Mutating a minibinder against a FeeM domain protein

The target is the N-acyl amino acid synthase FeeM domain-containing protein from an unclassified Flammeovirga, possibly just one domain of it.

Target sequence: MTQNVSIDILNKNQLSDLYDFVYKQYVESGLANKNSKKKIQSAIRIDQLDNTCIFVAKHNEKIVGTVSVTYDQSNTNSQLPNEPLFPDEFSKIHKTSSPVCNGWRVAIDRNFSSGFILYKSLILKVVQHALNRGHKNTYIVTTSPQSRVYRKMFDVNIISNKMVSGVDFYGNDTPLSLMEIDLKKMEEYLTKK

Starting minibinder: MKEPSDGVIDIYFEYADDIVEAAEKGDYEKLKKVVKEAIKKIRELVEKKGDEYAEEMLKKLKNLDGDENPEEFLKVMSDVYNFMN

Predicted starting complex, target first:
């Protein structure tokens, strides 16, 4: 059933295909409005740096899922992808919980029949990658409805909730939640069933 | 789009892994049984609480040619976690 799906780190020459895939899934799910840019602008800059790891799942040579993780850098002016959404909270996190990483840019093809298995496999890649780099927690922003699903899986700590309006890919009046999640607990859930 | 209620989320987590496991093993008898039980629970949620999200799920299942099509049921159930950004 999930045969013929491979998960690998994205080759940089495939970034355009990734951007098209993420844009399509975000528009179709209602997370983003259509726009002429067809891209998350901050993603392009972040992908120029070497502190982001992009996992992609492929089925029949087509991207069917993705997740990214970005790590903080000591050279200071580089913000994590979700940091502009919760700047005061991330300022505290950097002071108290270094090193900091941000799991982000999760997208699963809406028509892929084994989507939840794929989701769990992709998230496990991020979790293991971050654990291998010595991180204890990851920090994730989702819509507030999605945070309820995350709470069923991972025993998350909700740091903050806010209503976002008028930003690039998020529509007006989008409720967001910032979560702190223990990576070892995530791994335990994702490897046990 | 509406957000799933806690009732819908609970049904998802009660049945989703069993459905996926049965599908991966090719255990069609178990798959049909578990899907039927999950749909019954969704129907009860509509009947007892008027859950609008669950009602929309049932409408999608009827439009997709019946309540015992496991692949279409999995697609409808995937909307519960399809709040991925």
């Amino acid at each position: 059933m999930t045969q013929n799906v491979s998960i690998d780190i994205l080759n940089k020459n495939q970034l355009s295909d990734l951007y098209d895939f993420v844009y399509k899934q975000y528009v179709e799910s209602g997370l983003a409005n259509k726009n002429s840019k067809k891209k998350i602008q901050s993603a392009i800059r972040i992908d120029q740096l070497d502190n982001t790891c992009i996992f992609v799942a492929k089925h029949n040579e087509k991207i069917v899922g993705t997740v990214s993780v970005t790590y903080d850098q000591s050279n200071t002016n580089s913000q994590l992808p979700n940091e502009p959404l919760f700047p005061d909270e991330f300022s505290k996190i950097h002071k108290t919980s270094s090193p900091v990483c941000n799991g982000w840019r999760v997208a699963i093809d809406r028509n892929f029949s084994s989507g939840f298995i794929l989701y769990k496999s992709l998230i496990l890649k991020v979790v293991q990658h971050a654990l291998n780099r010595g991180h204890k927690n990851t920090y994730i922003v989702t819509t507030s409805p999605q945070s309820r699903v995350y709470r069923k899986m991972f025993d998350v700590n909700i740091i903050s909730n806010k209503m976002v309006s008028g930003v690039d890919f998020y529509g007006n009046d989008t409720p967001l939640s910032l979560m702190e999640i223990d990576l070892k607990k995530m791994e335990e859930y994702l490897t046990k069933k | 789009m509406k957000e799933p209620s806690d009732g819908v989320i609970d049904i998802y987590f009660e049945y989703a892994d069993d459905i996926v496991e049965a599908a991966e093993k090719g255990d069609y008898e178990k798959l049909k049984k578990v899907v039927k039980e999950a749909i019954k629970k969704i129907r009860e949620l509509v009947e007892k609480k008027g859950d609008e999200y669950a009602e929309e799920m049932l409408k999608k299942l009827k439009n997709l040619d019946g309540d015992e099509n496991p692949e279409e049921f999995l697609k409808v159930m995937s909307d519960v976690y399809n709040f991925m950004n």

All structures and changes in binding described here are predictions, not measurements.

1. What is the expected effect of F13I+D17K+M84L on the starting design, our first parent sequence? Binder F13 lies against target F116, V149, K152 and M153, while D17 forms a salt bridge with target K120 and M84 touches target Y119. Binding is expected to diminish, so the parent stays. The candidate cannot be placed reliably on the target. Lysine at 17 may repel K120, but the mutations are not tested separately.

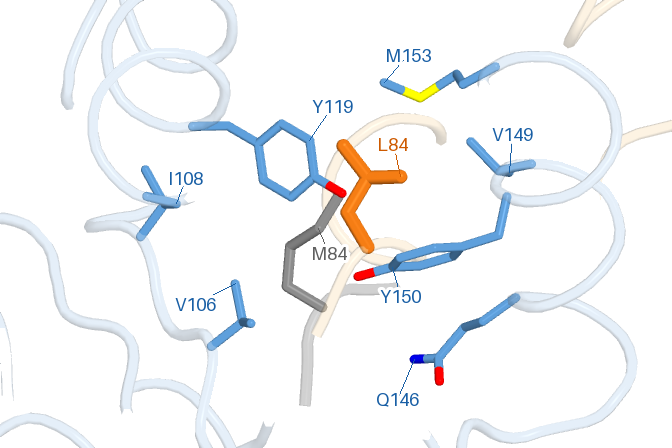
M84L near target Y119, V149 and Y150, with the old side chain gray, the new one orange and target residues blue. These views use one predicted model apiece and draw its polar contacts as dashes; the text goes by what most predictions agree on, which may be fewer bonds.

2. If we make Y12F+F13L, do we lose affinity? Both residues sit in binder helix 1 against target F116, with F13 also reaching target V149, K152 and M153. No, we are predicted to gain it, and this becomes the parent sequence. F12 still meets F116, and L13 keeps all its contacts but V149. Losing a hydroxyl or trimming a ring may suit this oily surface; either could be responsible.

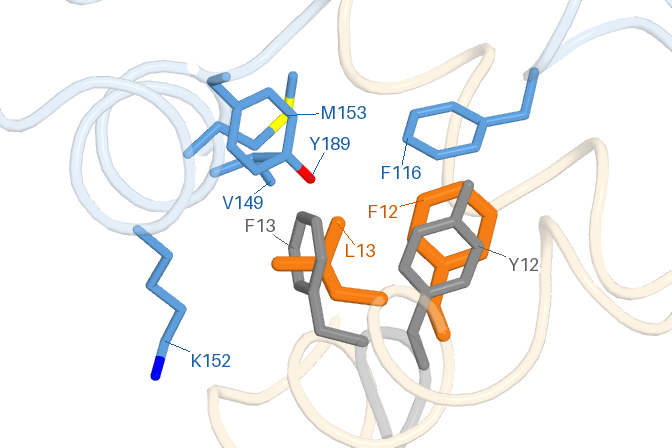
Y12F+F13L beside target F116, V149, K152 and M153.

3. Does binding drop with I9D+N82Y+F83S? Binder I9 rests on target R148, V149 and K152. In the binder's tail, N82 touches target R110, and F83 meets target P145 and Q146. Yes, predicted binding drops sharply, and the parent stands. No dependable arrangement of the complex emerges, plausibly because hydrophobic side chains at 9 and 83 both turn polar.

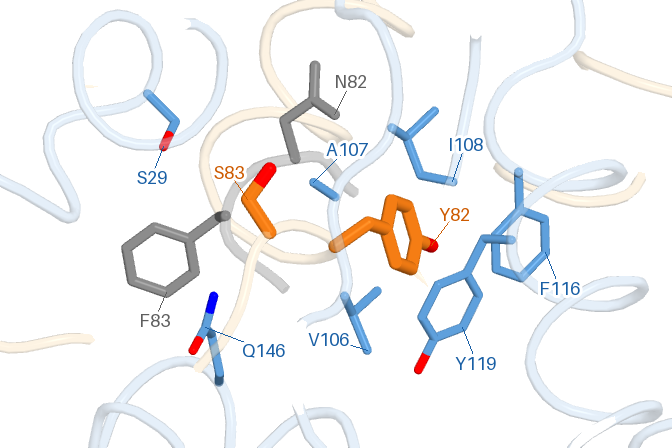
N82Y+F83S with target I108, F116, Y119 and Q146.

4. Does V80I, at a helix 4 position with no lasting target contact, affect binding? It doesn't appear to in the prediction, and the parent is kept. Isoleucine finds no steady partner either, so its extra carbon probably has little to contribute.

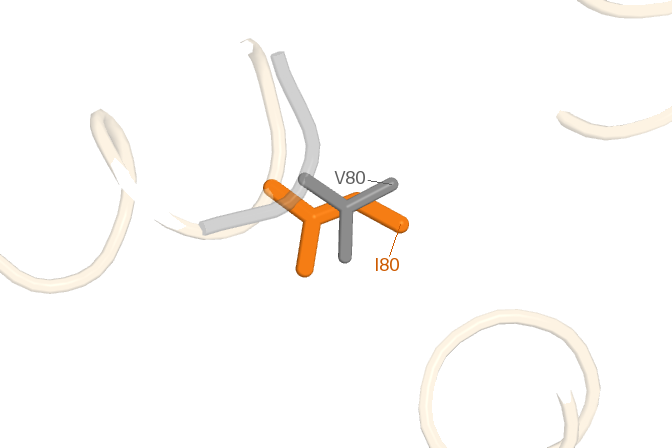
V80I, with no target residue near enough to draw.

5. What should we expect from Y81N+F83R? Binder Y81 lies on target G115 and F116 and hydrogen-bonds to the G115 backbone, while F83 rests on target P145 and Q146. Binding is expected to weaken, and we keep the parent. The binder shifts, N81 retains only F116, and R83 merely grazes P145. New hydrogen bonds from binder N82 and N85 apparently cannot make up for the lost rings.

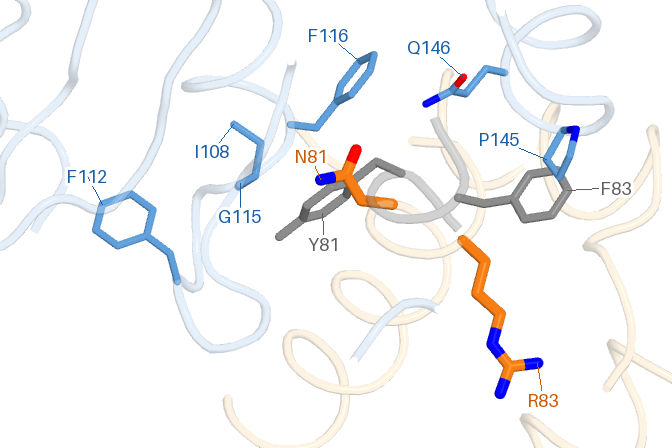
Y81N+F83R near target G115, F116, P145 and Q146.

6. Does F12M+D79Y+F83L cost us affinity? Binder F12 touches target F116, D79 forms a salt bridge with target R110, and F83 meets target P145 and Q146. Yes, predicted affinity falls, leaving the parent in place. M12 has no steady contact, Y79 only brushes R110, and L83 keeps just Q146. The lost charge pair and the thinner packing may both contribute.

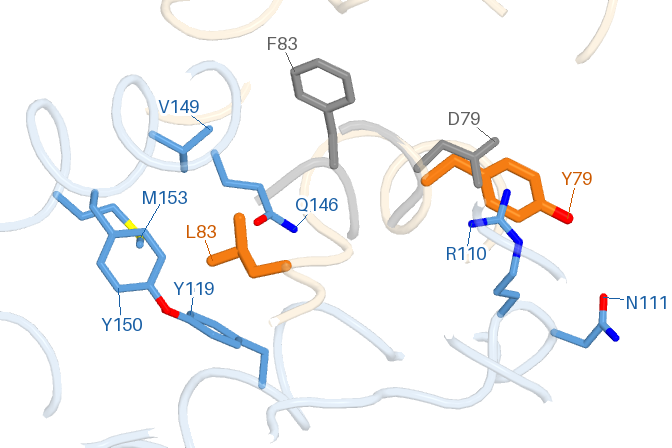
D79Y+F83L near target R110, Y119 and Q146, with the old binder laid onto the new pose.

7. Take V20A+N82P+M84Y: does binding drop? Binder V20 touches target S114 and I117, N82 touches target R110, and M84 currently lies on target F116, Y119 and V149. No, predicted binding climbs steeply, giving us a new parent sequence. P82 now occupies target Y119, V149 and Y150. Y84 reaches target Q25, Y26, S29 and I108, hydrogen-bonding to the I108 backbone and, through its own backbone, to target Q146.

A20 keeps valine's partners, while binder A23 gains target S113 and S114, and E24 gains I117. Binder F12 leaves F116, and F83 leaves Q146. Proline may hold the tail in a better-fitting shape while alanine lets helix 1 settle, though no single mutation can take the credit.

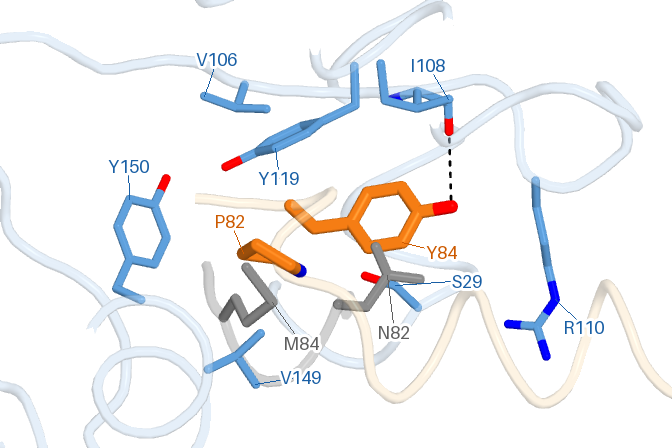
N82P+M84Y among target S29, I108, Y119, V149 and Y150, with the old binder laid onto the new pose.

8. Does A20Q+F83L change how the binder binds? Binder A20 faces target S114 and I117. F83 now nestles among target I108, G115, F116 and Y119, pairing backbones with I108. It seems to: predicted binding weakens greatly, so the parent stays. L83 loses G115 and F116. Q20 adds hydrogen bonds to the backbone of F116 and I117, but binder A23 and E24 lose their former partners. Glutamine may crowd the helix while leucine underfills the ring's place.

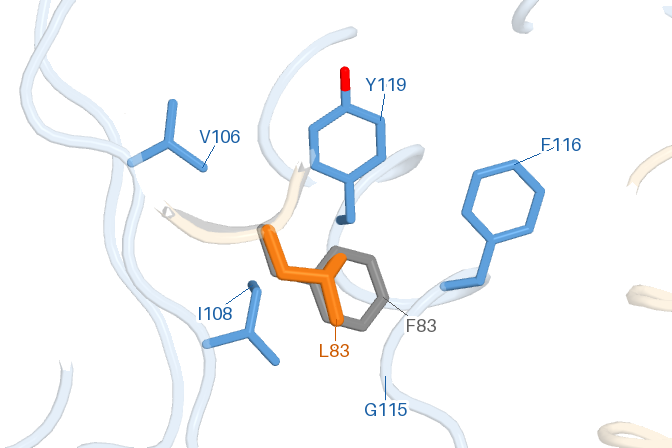
F83L among target I108, G115, F116 and Y119.

9. What effect is expected of D6Q+A23N? Binder D6 forms a salt bridge with target R148 and touches target K152, while A23 sits against target S113 and S114. Binding is expected to diminish greatly, and the parent remains. Q6 hydrogen-bonds to R148, and N23 to S113 and S114. However, binder I9 and D10 lose packing with K152, and E24 leaves target I117. Neutral hydrogen bonds seem a poor trade for a charge pair and a close fit.

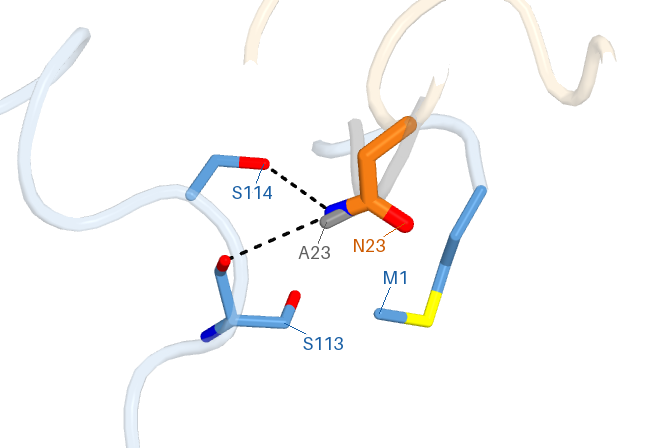
A23N beside target M1, S113 and S114.

10. If we make K75A+Y81S+Y84H, do we lose affinity? Binder K75 skims target R110 and N111, Y81 touches target F116, and Y84 lies against target Q25, Y26, S29 and I108. No, predicted affinity is about the same, and the parent is retained. H84 preserves tyrosine's hydrogen bonds and most of its packing. The backbones of A75 and S81 bond to target R110 and Q146, respectively. Gains and losses, including some along helix 1, may cancel.

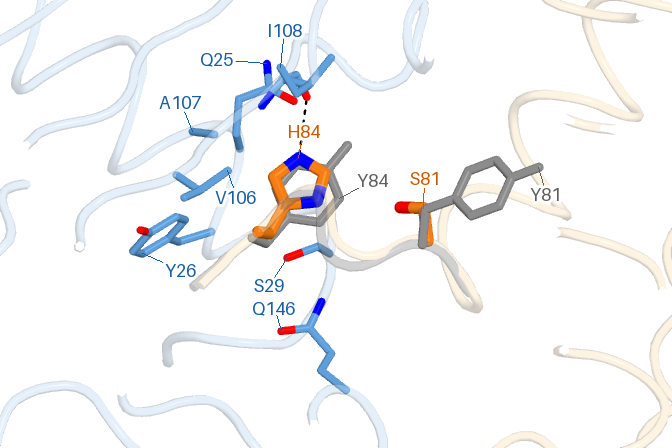
Y81S+Y84H near target Q25, Y26, S29, I108 and Q146.

11. Does binding drop with N85H? The binder's last residue pairs backbones with target R105 and V106, touches target V106 and T142, and hydrogen-bonds to target Y26 and Y150. No, it climbs in the prediction, and this becomes the parent sequence. Histidine keeps those interactions and also lies against Y150, while binder K75 settles onto target R110. A polar ring probably fills this site better without sacrificing hydrogen bonds.

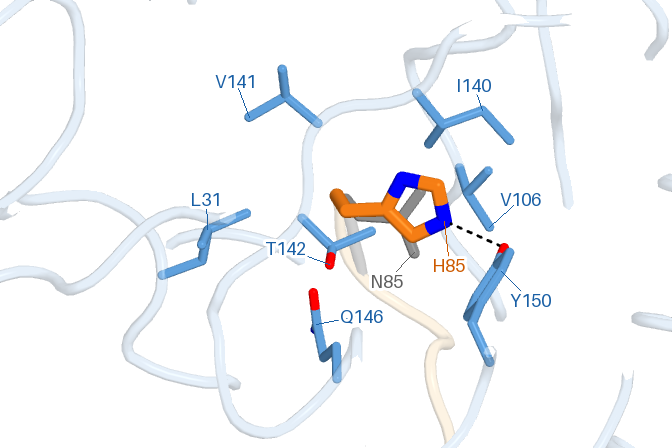
N85H beside target V106, T142 and Y150.

12. Does E24V+F83L affect binding? Binder E24 rests on target I117, and F83 on target I108, G115, F116 and Y119. It seems to: modelled binding is much weaker, and the parent stays. V24 touches target T2 instead, and L83 again loses G115 and F116. That repeated loss suggests leucine fits poorly, although it is never tried alone.

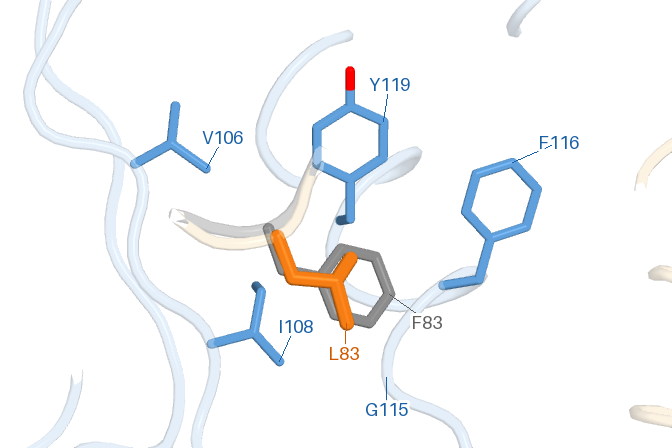
F83L with target V106, I108, G115, F116 and Y119.

13. What do we expect of A16I+E24L+F83Y? Binder A16 touches target F116, E24 touches target I117, and F83 fills the space by target I108 and Y119. Binding is expected to diminish greatly, so we keep the parent. I16 still meets F116, L24 adds target M1 and S114, and Y83 keeps its packing and hydrogen-bonds to the F116 backbone. These contacts do not explain the decline, though binder L13 losing F116 hints at crowding.

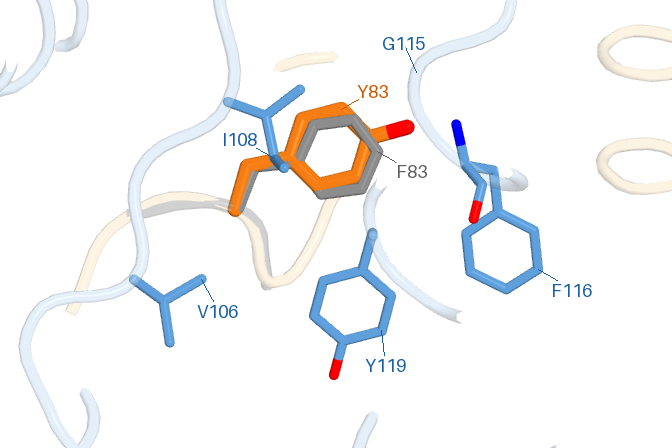
F83Y among target I108, G115, F116 and Y119.

14. Do we lose affinity with E3F+K75R+F83M? Binder E3 touches target P145 and forms a salt bridge with target R148. K75 contacts target R110 and N111, and F83 meets target I108, G115, F116 and Y119. Yes, predicted affinity falls a long way, and the parent stands. F3 trades the salt bridge for target T143, R75 scarcely reaches its partners, and M83 keeps only Y119, losing even the backbone pairing with I108. Several anchors probably loosen together.

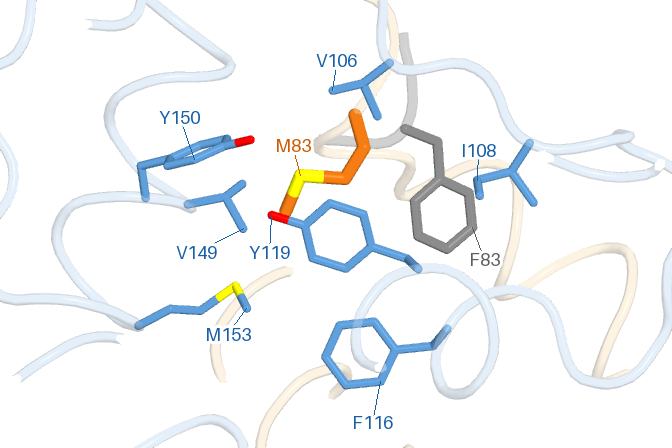
F83M near target I108, F116 and Y119.

15. Does binding drop with A16I alone, where alanine faces target F116? Yes, computed binding drops sharply, and the parent is unchanged. I16 still touches F116, but binder A23 loses target S113 and S114, and E24 loses target I117. The branched side chain probably wedges helix 1 away. This mutation could also account for the decline in candidate 13, leaving F83Y unresolved.

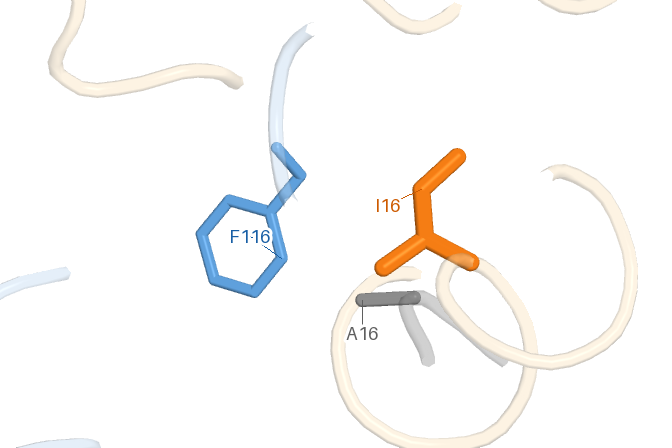
A16I against target F116.

16. Does E21R, reversing a helix 1 charge that just brushes target I117, affect binding? It doesn't appear to in the prediction, and the parent stays. Arginine makes the same glancing contact, so charge here probably matters little.

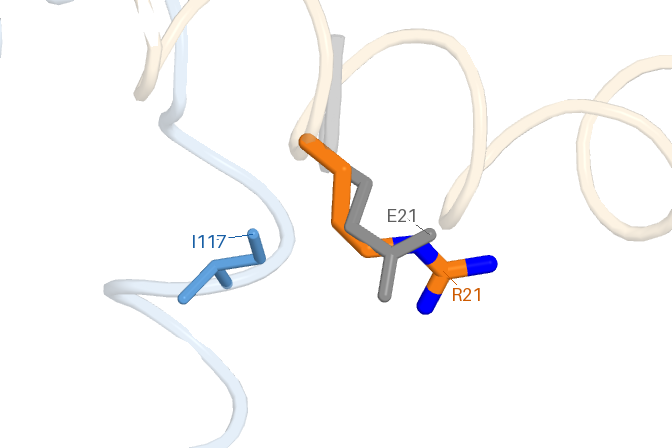
E21R beside target I117.

The best design overall is candidate 11, carrying Y12F+F13L+V20A+N82P+M84Y+N85H. It is predicted to bind far better than the start, with a confidently modelled interface.

Final sequence: MKEPSDGVIDIFLEYADDIAEAAEKGDYEKLKKVVKEAIKKIRELVEKKGDEYAEEMLKKLKNLDGDENPEEFLKVMSDVYPFYH

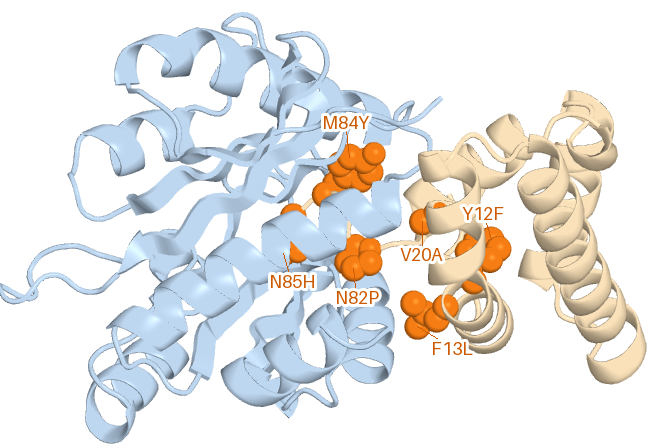
The final complex, with the target pale blue, the binder pale orange and side chains that differ from the start as orange spheres.

What does this target want from a binder? Along helix 1, the predictions favor hydrophobic I9 and L13 over the patch formed by target F116, V149 and M153. They favor small residues at binder 16, 20 and 23, facing target S113, S114, F116 and I117, with the firmest evidence at 16. Acidic side chains meet the target's positive charges: binder E3 and D6 pair with R148, D10 with K152, D17 with K120 and, from helix 4, D79 with R110.

In the tail, the predictions favor proline at 82 against target Y119, V149 and Y150, and phenylalanine at 83 by target I108 and F116. They also favor a hydrogen-bonding ring at 84, tyrosine or perhaps histidine, and histidine at 85 against target Y150, with the tail's backbone paired to target R105, V106 and I108. Binder positions 21 and 80 appear tolerant.

The predictions argue against bulk at 16 and, less directly because those mutations come in groups, against enlarging 20 or 23, removing salt bridges, or giving up the ring at 83. New hydrogen bonds appear to offer little when they come at the cost of the helix's close fit.